Interviewer: The target is antibiotic biosynthesis monooxygenase from Eubacteriales, possibly a single domain of it: MITINVLLKVKAEKEQDYLAFLDDMVQKSRQDDGCLFYDHFRNVKHHNEYIIVENWADDESVEKHNQTTHLKTFLEKIPAYLEEEIVLKISRS

The starting nanobody, numbered sequentially along its chain, is: QVQLVESGGGLVQAGGSLRLSCAASGRTSSIAAMGWFRQAPGKEREFVAAIGLYYDLTYYADSVKGRFTISRDNAKNTVYLQMNSLKPEDTAVYYCAASEEQRLSSFRPEYFDYWGQGTQVTVSS

A model of the two together, with the target as the first chain:
């Protein structure tokens, strides 16, 4: 199982557009082959900070996700919503 | 916890090629990125190349773009640096580094958690 945590710090003035963009990304990613979990959470103490939590069956499933149009679109557009670059934490179990 | 071992350094004439390898062992399950830094005598350690283990992303310092290629072998937890068209300015100790975080644009030494012992690359004119 592959766990990916994506840390995002969102510009306050872009937050509503960000949330709509992320809702679309989450819905599409949940349909990707080998996706075991995919959801988006907000930091209770720092309301502009978010995390995407992802669980994938194996490395092959992650590789397929990496080639999807919705991930490529995410990587292209996401910088405009953020105060800082995204940070990923990855683990295998 | 994580050990990084570099190999493949040596002496080469200008215009030549070398391939560096870095094998990771120990608790490697949380490594998200691996890369190469280099340090010439009297200079600060500088970024050379990095590979993020997800999103298939590779990154290069401007001074090496088009000449160096970073790649990895997932089965062996090994990262390679193919160095072509070597110049005397490439002479340095090359360090393998690994991070538990993958970033998209920032590759400073303080973002890397694990370091190898270094391998010498010497490019003669």
């Amino acid at each position: 199982m592959i766990t990916i945590n994506v840390l995002l710090k969102v510009k306050a003035e872009k937050e509503q557009d960000y949330l709509a963009f992320l809702d679309d990304m989450v819905q599409k990613s949940r349909q990707d082959d080998g996706c075991l979990f995919y959801d988006h959470f907000r930091n209770v103490k720092h309301h502009n900070e978010y995390i995407i939590v992802e669980n994938w069956a194996d490395d092959e499933s992650v590789e397929k996700h990496n080639q999807t149009t919705h991930l490529k679109t995410f990587l292209e557009k996401i910088p405009a919503y953020l105060e800082e670059e995204i940070v990923l934490k990855i683990s295998r179990s | 916890q994580v050990q990084l071992v570099e190999s493949g350094g040596g002496l080469v004439q200008a215009g030549g090629s070398l391939r560096l390898s870095c094998a990771a062992s120990g608790r490697t399950s949380s490594i998200a990125a691996m890369g190469w830094f280099r340090q010439a005598p009297g200079k600060e350690r500088e970024f050379v190349a990095a590979i993020g283990l997800y999103y298939d992303l590779t990154y290069y310092a401007d001074s090496v773009k088009g000449r160096f290629t970073i790649s990895r072998d997932n089965a062996k937890n090994t990262v390679y640096l193919q160095m072509n068209s070597l110049k005397p300015e490439d002479t340095a100790v090359y360090y393998c580094a690994a991070s538990e975080e993958q970033r998209l644009s920032s590759f400073r030494p303080e973002y890397f958690d694990y370091w190898g012992q270094g391998t010498q690359v010497t490019v003669s004119s």

Designer: All the structures and outcomes here come from computation, not from experiment.

Interviewer: What happens with Y55W+S105R in the binder?

Designer: It scores about level with the starting design, so neither replacement is kept. In CDR2, Y55 lies against the target's L71, L75 and L88, and the larger tryptophan also reaches V6 and I86. In CDR3, R105 keeps the backbone hydrogen bond to target E85 but loses serine's side-chain bond. CDR1 also gives up contacts with target I90 and R92, so gains and losses may cancel.

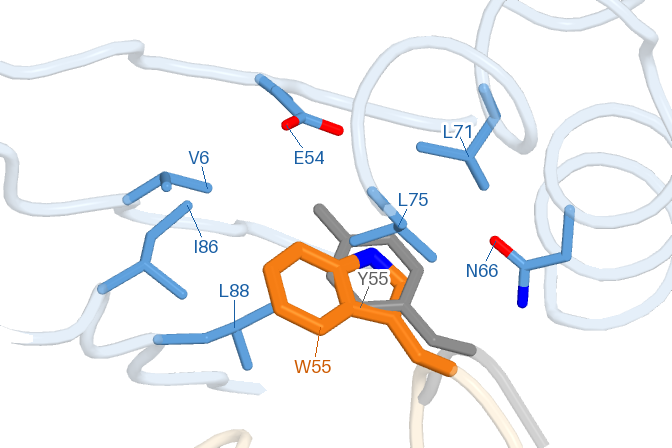
Y55W near target V6, L71, L75, I86 and L88, with the old side chain gray, the new one orange and target residues blue. Here and below, any dashes link polar atoms that lie close in one sampled model; some don't hold up in repeat predictions, and the text doesn't count them.

Interviewer: How does E101W+S106E fare?

Designer: It ranks far worse than the starting design. In CDR3, E101 touches target V87 and forms a salt bridge with K89, while S106 hydrogen-bonds to target E85. The candidate has no reliable predicted placement, so its contacts can't be read. Removing a charge pair and putting an acid beside E85 are both plausible causes.

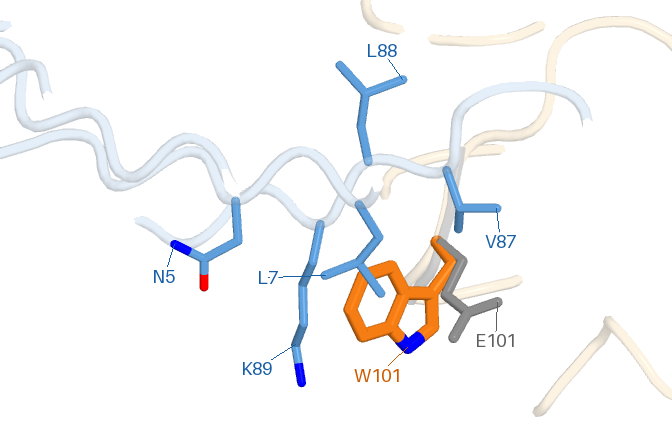
E101W with target L7, V87, L88 and K89.

Interviewer: And Y54S+L104F?

Designer: That scores far below the starting design. Y54, in CDR2, covers the target's I2, I4, V62 and I90 and hydrogen-bonds to R92, whereas little serine retains only I90. In CDR3, F104 keeps leucine's contacts with target E85 and I86 and adds L88. The lost hydrophobic cover is a likely cost, though either replacement could contribute.

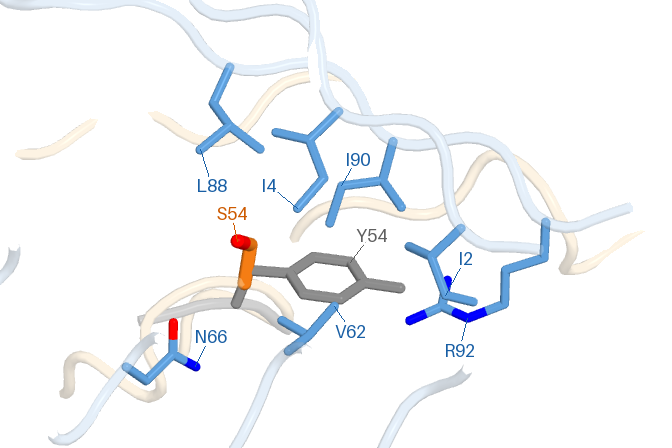
Y54S with target I2, I4, V62, I90 and R92.

Interviewer: What about S29N+Y55W+S99A?

Designer: It outperforms the starting design in silico and becomes the best design so far. W55 extends tyrosine's contacts to target V6, F74 and I86, a greasy patch suited to a broad ring, and binder Y54 gains a backbone hydrogen bond to target N66. N29, in CDR1, keeps the backbone bond to target R92, while CDR3 position 99 has no stable contact before or after. Tryptophan is a tempting explanation, but its earlier candidate only tied, so the credit stays with the combination.

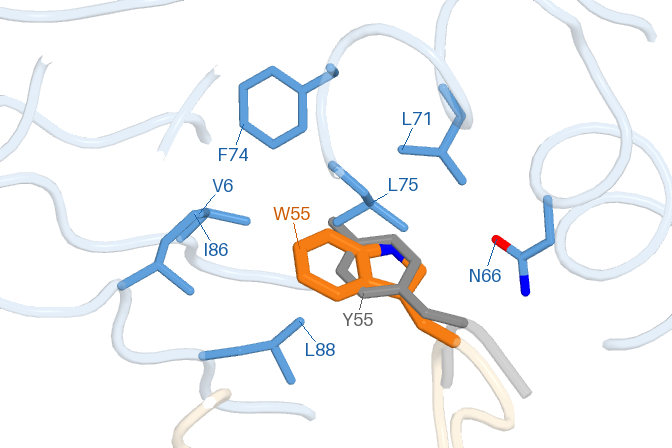
Y55W with target V6, L71, F74, L75, I86 and L88.

Interviewer: Building on that, what does L53A+S106P do?

Designer: This candidate ranks worse than the best design so far. L53, in CDR2, only grazes target R92, and alanine makes no lasting contact. S106 bonds to target E85 through both backbone and side chain. Proline has neither an amide hydrogen nor a hydroxyl, and that attachment disappears, which probably contributes.

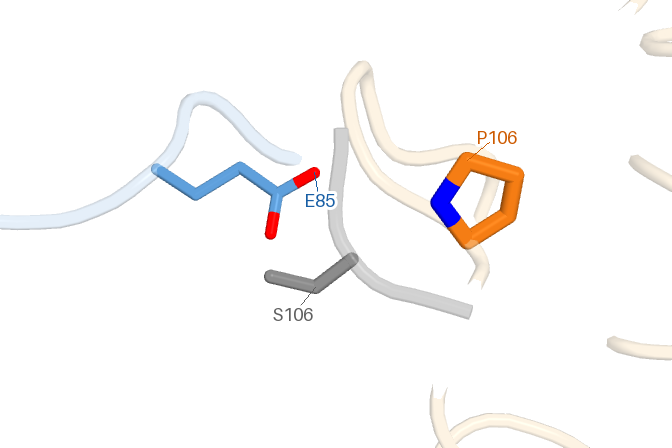
S106P near target E85, with the old binder laid onto the new pose.

Interviewer: How about Y54W+L104Y?

Designer: It underperforms the best design so far in silico by a wide margin. W54 keeps target V62 and I90 but loses I4, L88 and the hydrogen bonds to target E54 and N66. Y104 adds a bond to the backbone of target L75, yet binder W55 loses target V6, and S106 loses its side-chain bond to E85. The bulkier pair may disturb the surrounding fit.

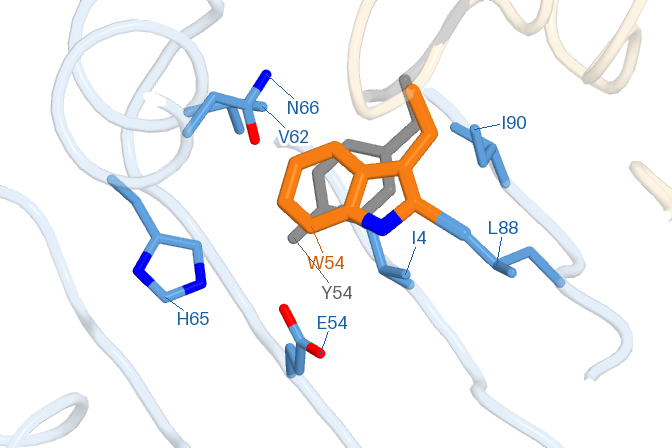
Y54W with target I4, E54, V62, N66, L88 and I90.

Interviewer: Where does L53G+S106L land?

Designer: It scores below the best design so far. G53 brushes target I90 in place of R92, and binder Y54 trades its bond to target N66 for one to H65. Leucine at 106 has no hydroxyl to offer target E85 and loses stable contact altogether, again suggesting that serine suits this spot.

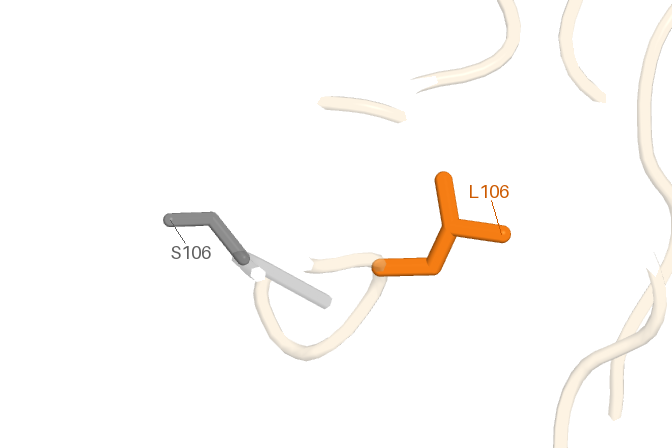
S106L, with the old binder laid onto the new pose and no target residue close enough to draw.

Interviewer: What comes of L53W+L104W+S105R?

Designer: It ranks worse than the best design so far. W53 now rests on target I90 and R92, and W104 adds target L75, P79 and a backbone bond with I86. However, R105 lacks serine's side-chain bond to target E85, and binder Y54 loses its bond to N66. The contacts don't settle the cause, but touching more of the target evidently isn't enough.

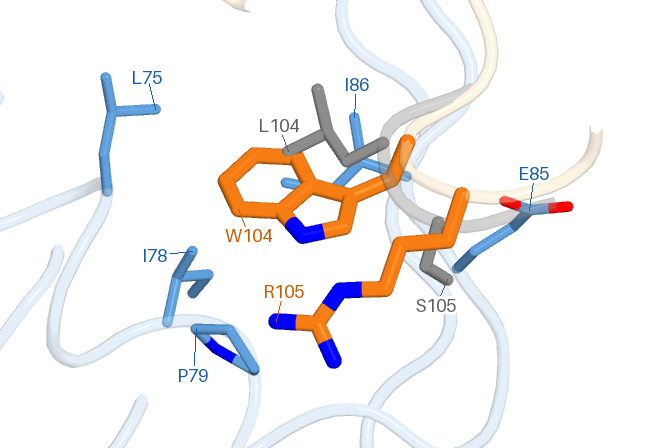
L104W+S105R with target L75, P79, E85 and I86.

Interviewer: And Q102L+S105R?

Designer: In silico, it underperforms the best design so far. In CDR3, Q102 lies against target L88 and pairs with it backbone to backbone, and leucine does both too. R105 again gives up the side-chain bond to target E85. That small difference offers no firm explanation.

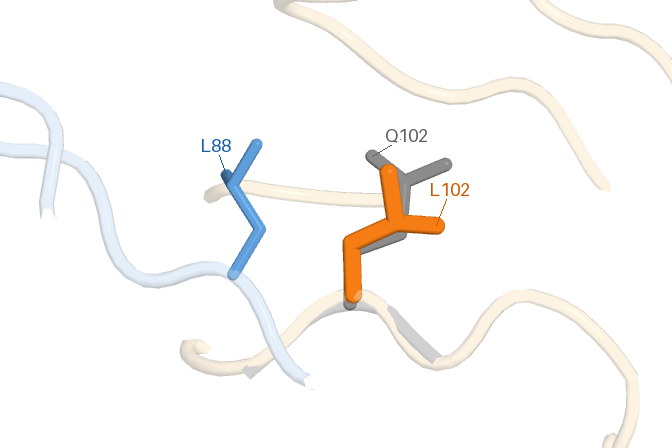
Q102L with target L88.

Interviewer: What is the result for I31G+L104F?

Designer: It scores far below the best design so far. I31, in CDR1, lightly touches target I90 and R92, and glycine drops those contacts. F104 keeps leucine's partners, but binder Y54 loses target N66 and binder R103 loses V87. Glycine may loosen its loop, or the ring may fit poorly, since both candidates with F104 fall sharply.

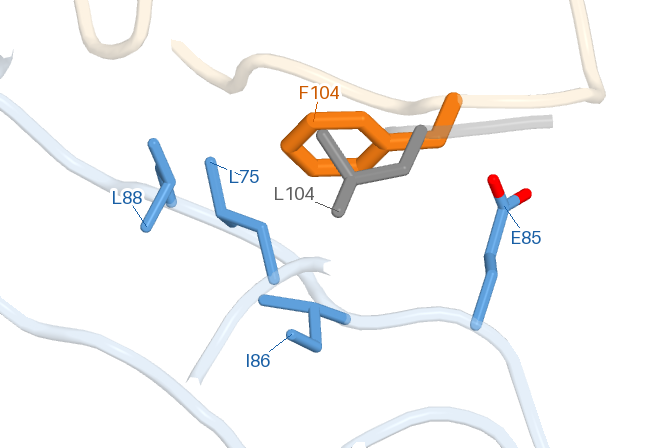
L104F with target L75, E85, I86 and L88.

Interviewer: How does E101W+L104N+S105T compare?

Designer: It ranks far worse than the best design so far. W101 adds target L7 and L88 to glutamate's V87 and K89, but removes the negative charge near that lysine. Polar N104 loses leucine's hydrophobic contact with target I86. T105 preserves serine's bonds to target E85, so the other replacements look more suspect.

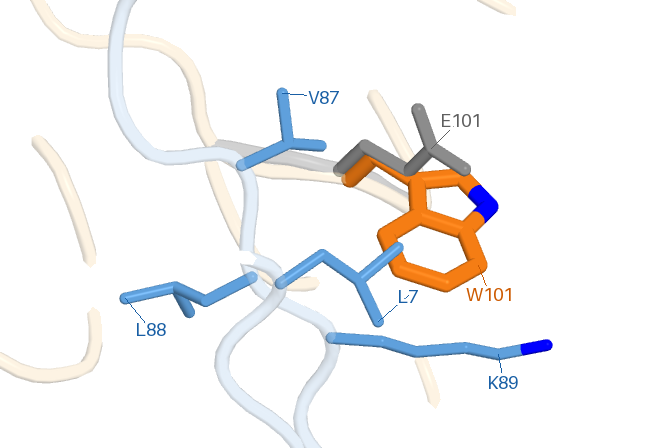
E101W with target L7, V87, L88 and K89.

Interviewer: What about Y54L+S105G?

Designer: That one scores below the best design so far. L54 holds target I4, L88, I90 and the backbone bond to N66, but loses V62 and the bond to target E54. G105 only skims target E85, where serine made hydrogen bonds, and binder W55 loses target F74. Either replacement could be responsible.

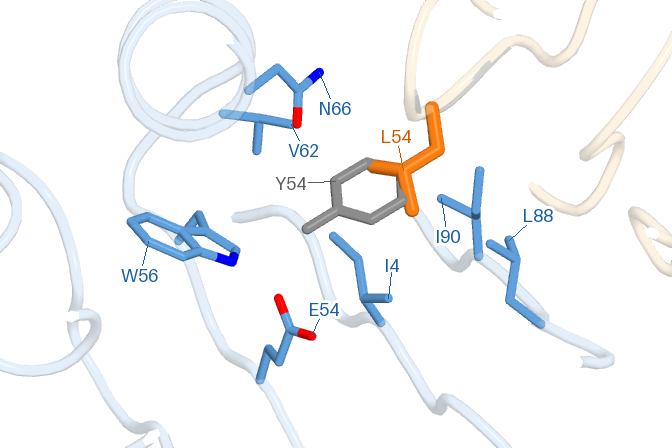
Y54L with target I4, E54, V62, N66, L88 and I90.

Interviewer: What happens with D56G+S105R?

Designer: It ranks better and takes over as the best design so far. R105 keeps the backbone bond to target E85 and lies against that residue in place of serine's side-chain bond. The charges are complementary, though no salt bridge is predicted. CDR2 position 56 has no stable contact either way, but binder Y54 gains contact with target E54 and a bond to target W56. Glycine may let the loop settle, or help by removing an acid that sat near target E63 in the starting design. Earlier candidates with R105 didn't improve, so I can't credit arginine alone.

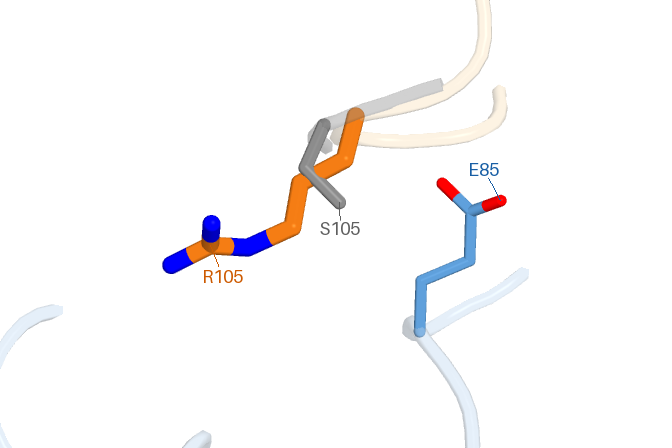
S105R with target E85.

Interviewer: From there, how does E101D+S106N do?

Designer: It falls far below the best design so far in score. D101 keeps target V87 and K89 and even forms a salt bridge with K89, which E101 lacks in the current model. N106 retains the backbone bond to target E85 but loses the side-chain one. Glutamate's length or serine's hydroxyl may matter more than that salt bridge.

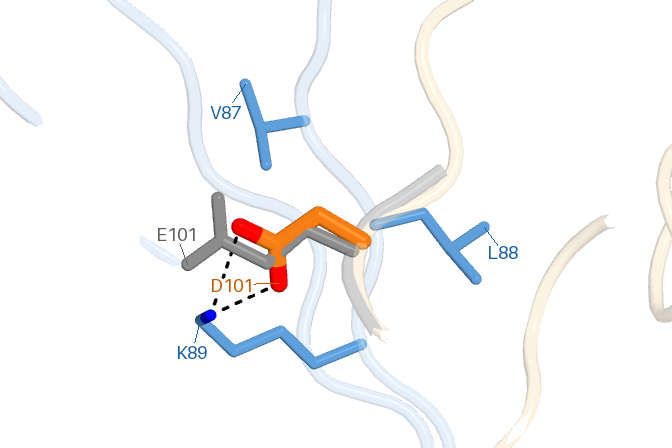
E101D with target V87, L88 and K89.

Interviewer: And W55Y+E101Q?

Designer: It underperforms the best design so far heavily in silico. Returning to tyrosine gives up target V6, F74 and I86, and binder Y54 loses its bonds to target W56 and N66. Q101 touches target V87 and K89 as glutamate does, but without the charge. Both the smaller ring and the neutral side chain could be costly.

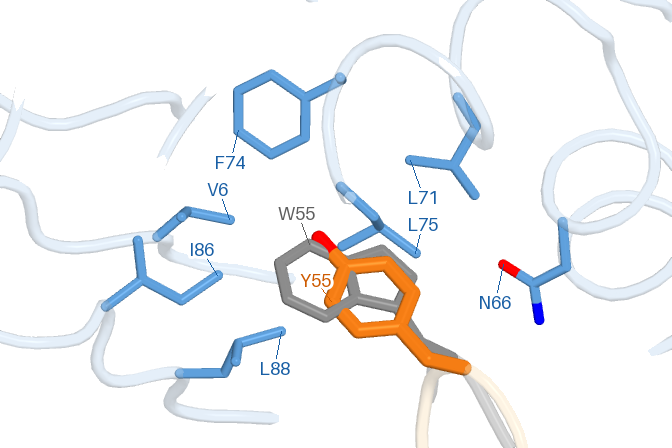
W55Y with target V6, L71, F74, L75, I86 and L88.

Interviewer: What does W55F+R103F give?

Designer: A candidate that ranks far worse than the best design so far. Like tyrosine, F55 reaches only target L71, L75 and L88. In CDR3, F103 keeps arginine's contacts with target E85 and V87 but offers no positive charge beside the acid. The repeated loss of coverage suggests that position 55 benefits from the larger ring, though neither candidate isolates it.

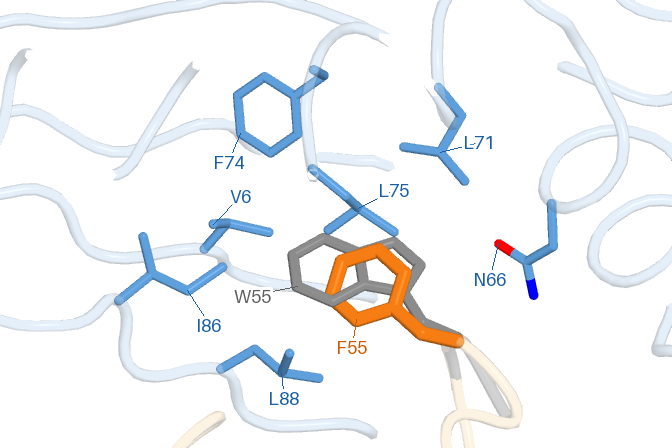
W55F with target V6, L71, F74, L75, I86 and L88.

Interviewer: How about S30W+E100G+Q102I?

Designer: It scores far below the best design so far. Position 30 in CDR1 and position 100 in CDR3 only graze the target's strand around L88 to S91, before and after. I102 keeps glutamine's contacts with target L88, while binder Y54 loses its bond to target W56. The contacts don't account for so large a drop.

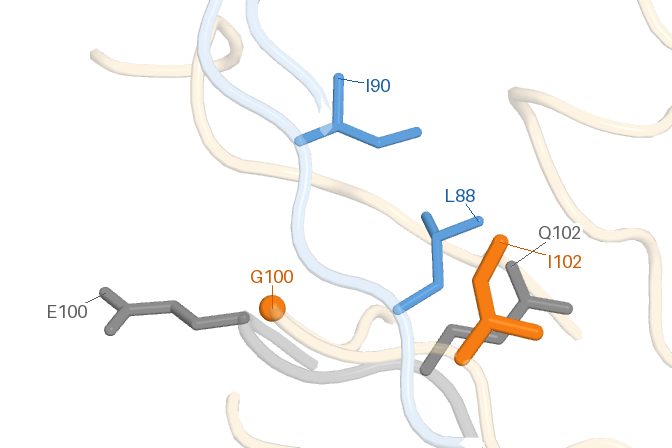
Q102I+E100G with target L88 and I90.

Interviewer: And A33V+Y54I?

Designer: It outperforms the best design so far in silico, and both replacements are kept. I54 retains target I4, L88, I90 and the backbone bond to N66, and adds K89, while shedding target E54, W56 and V62. Binder L104 gains a backbone bond with target I86, although CDR1 loses some contact with I90 and R92. Position 33, in CDR1, has no stable target contact either way. Compact isoleucine may seat the loops better against the strand, but the similar leucine was in a lower-ranking candidate, so branching, V33 or the other replacements may matter.

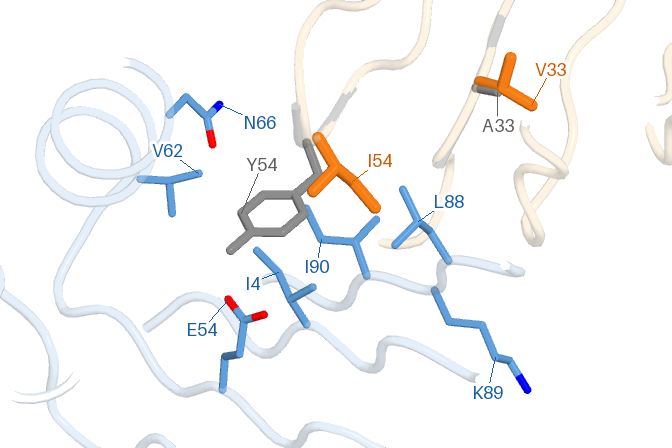
Y54I+A33V with target I4, N66, L88, K89 and I90.

Interviewer: Which design is best overall?

Designer: That one, carrying S29N+A33V+Y54I+Y55W+D56G+S99A+S105R. It ranks far better than the start, with a confidently predicted interface, and its sequence is: QVQLVESGGGLVQAGGSLRLSCAASGRTNSIAVMGWFRQAPGKEREFVAAIGLIWGLTYYADSVKGRFTISRDNAKNTVYLQMNSLKPEDTAVYYCAAAEEQRLRSFRPEYFDYWGQGTQVTVSS

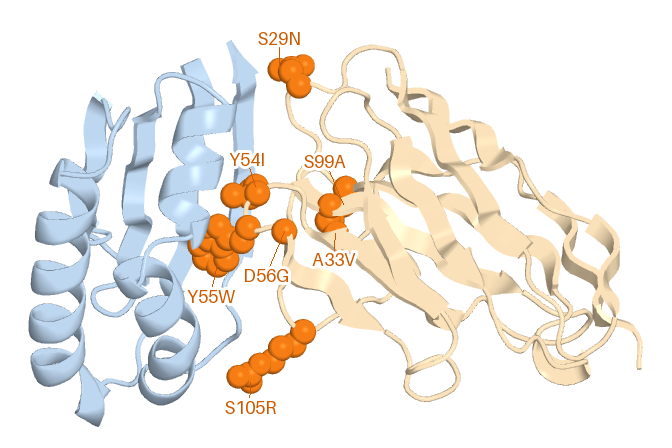
The whole final complex, with the target pale blue, the binder pale orange and side chains that differ from the start as orange spheres.

Interviewer: What does this target want from a binder?

Designer: The predictions favor hydrophobic cover combined with backbone hydrogen bonds along the target's E85 to R92 stretch. In CDR2, they favor broad tryptophan at 55, over target V6, L71, F74, L75, I86 and L88, and isoleucine at 54, against I4, L88 and I90. Binder N29, Q102 and L104 pair with the backbones of target R92, L88 and I86, respectively, with leucine also covering I86. The favored CDR3 keeps glutamate at 101 near target K89, arginines at 103 and 105 near E85, and serine at 106 to hydrogen-bond with that acid.

They disfavor replacing binder E101 or S106, aromatic rings or asparagine at 104, serine or tryptophan at 54, and smaller rings at 55. Because the replacements come in groups, these preferences are inferences, and extra contacts alone don't predict a better design.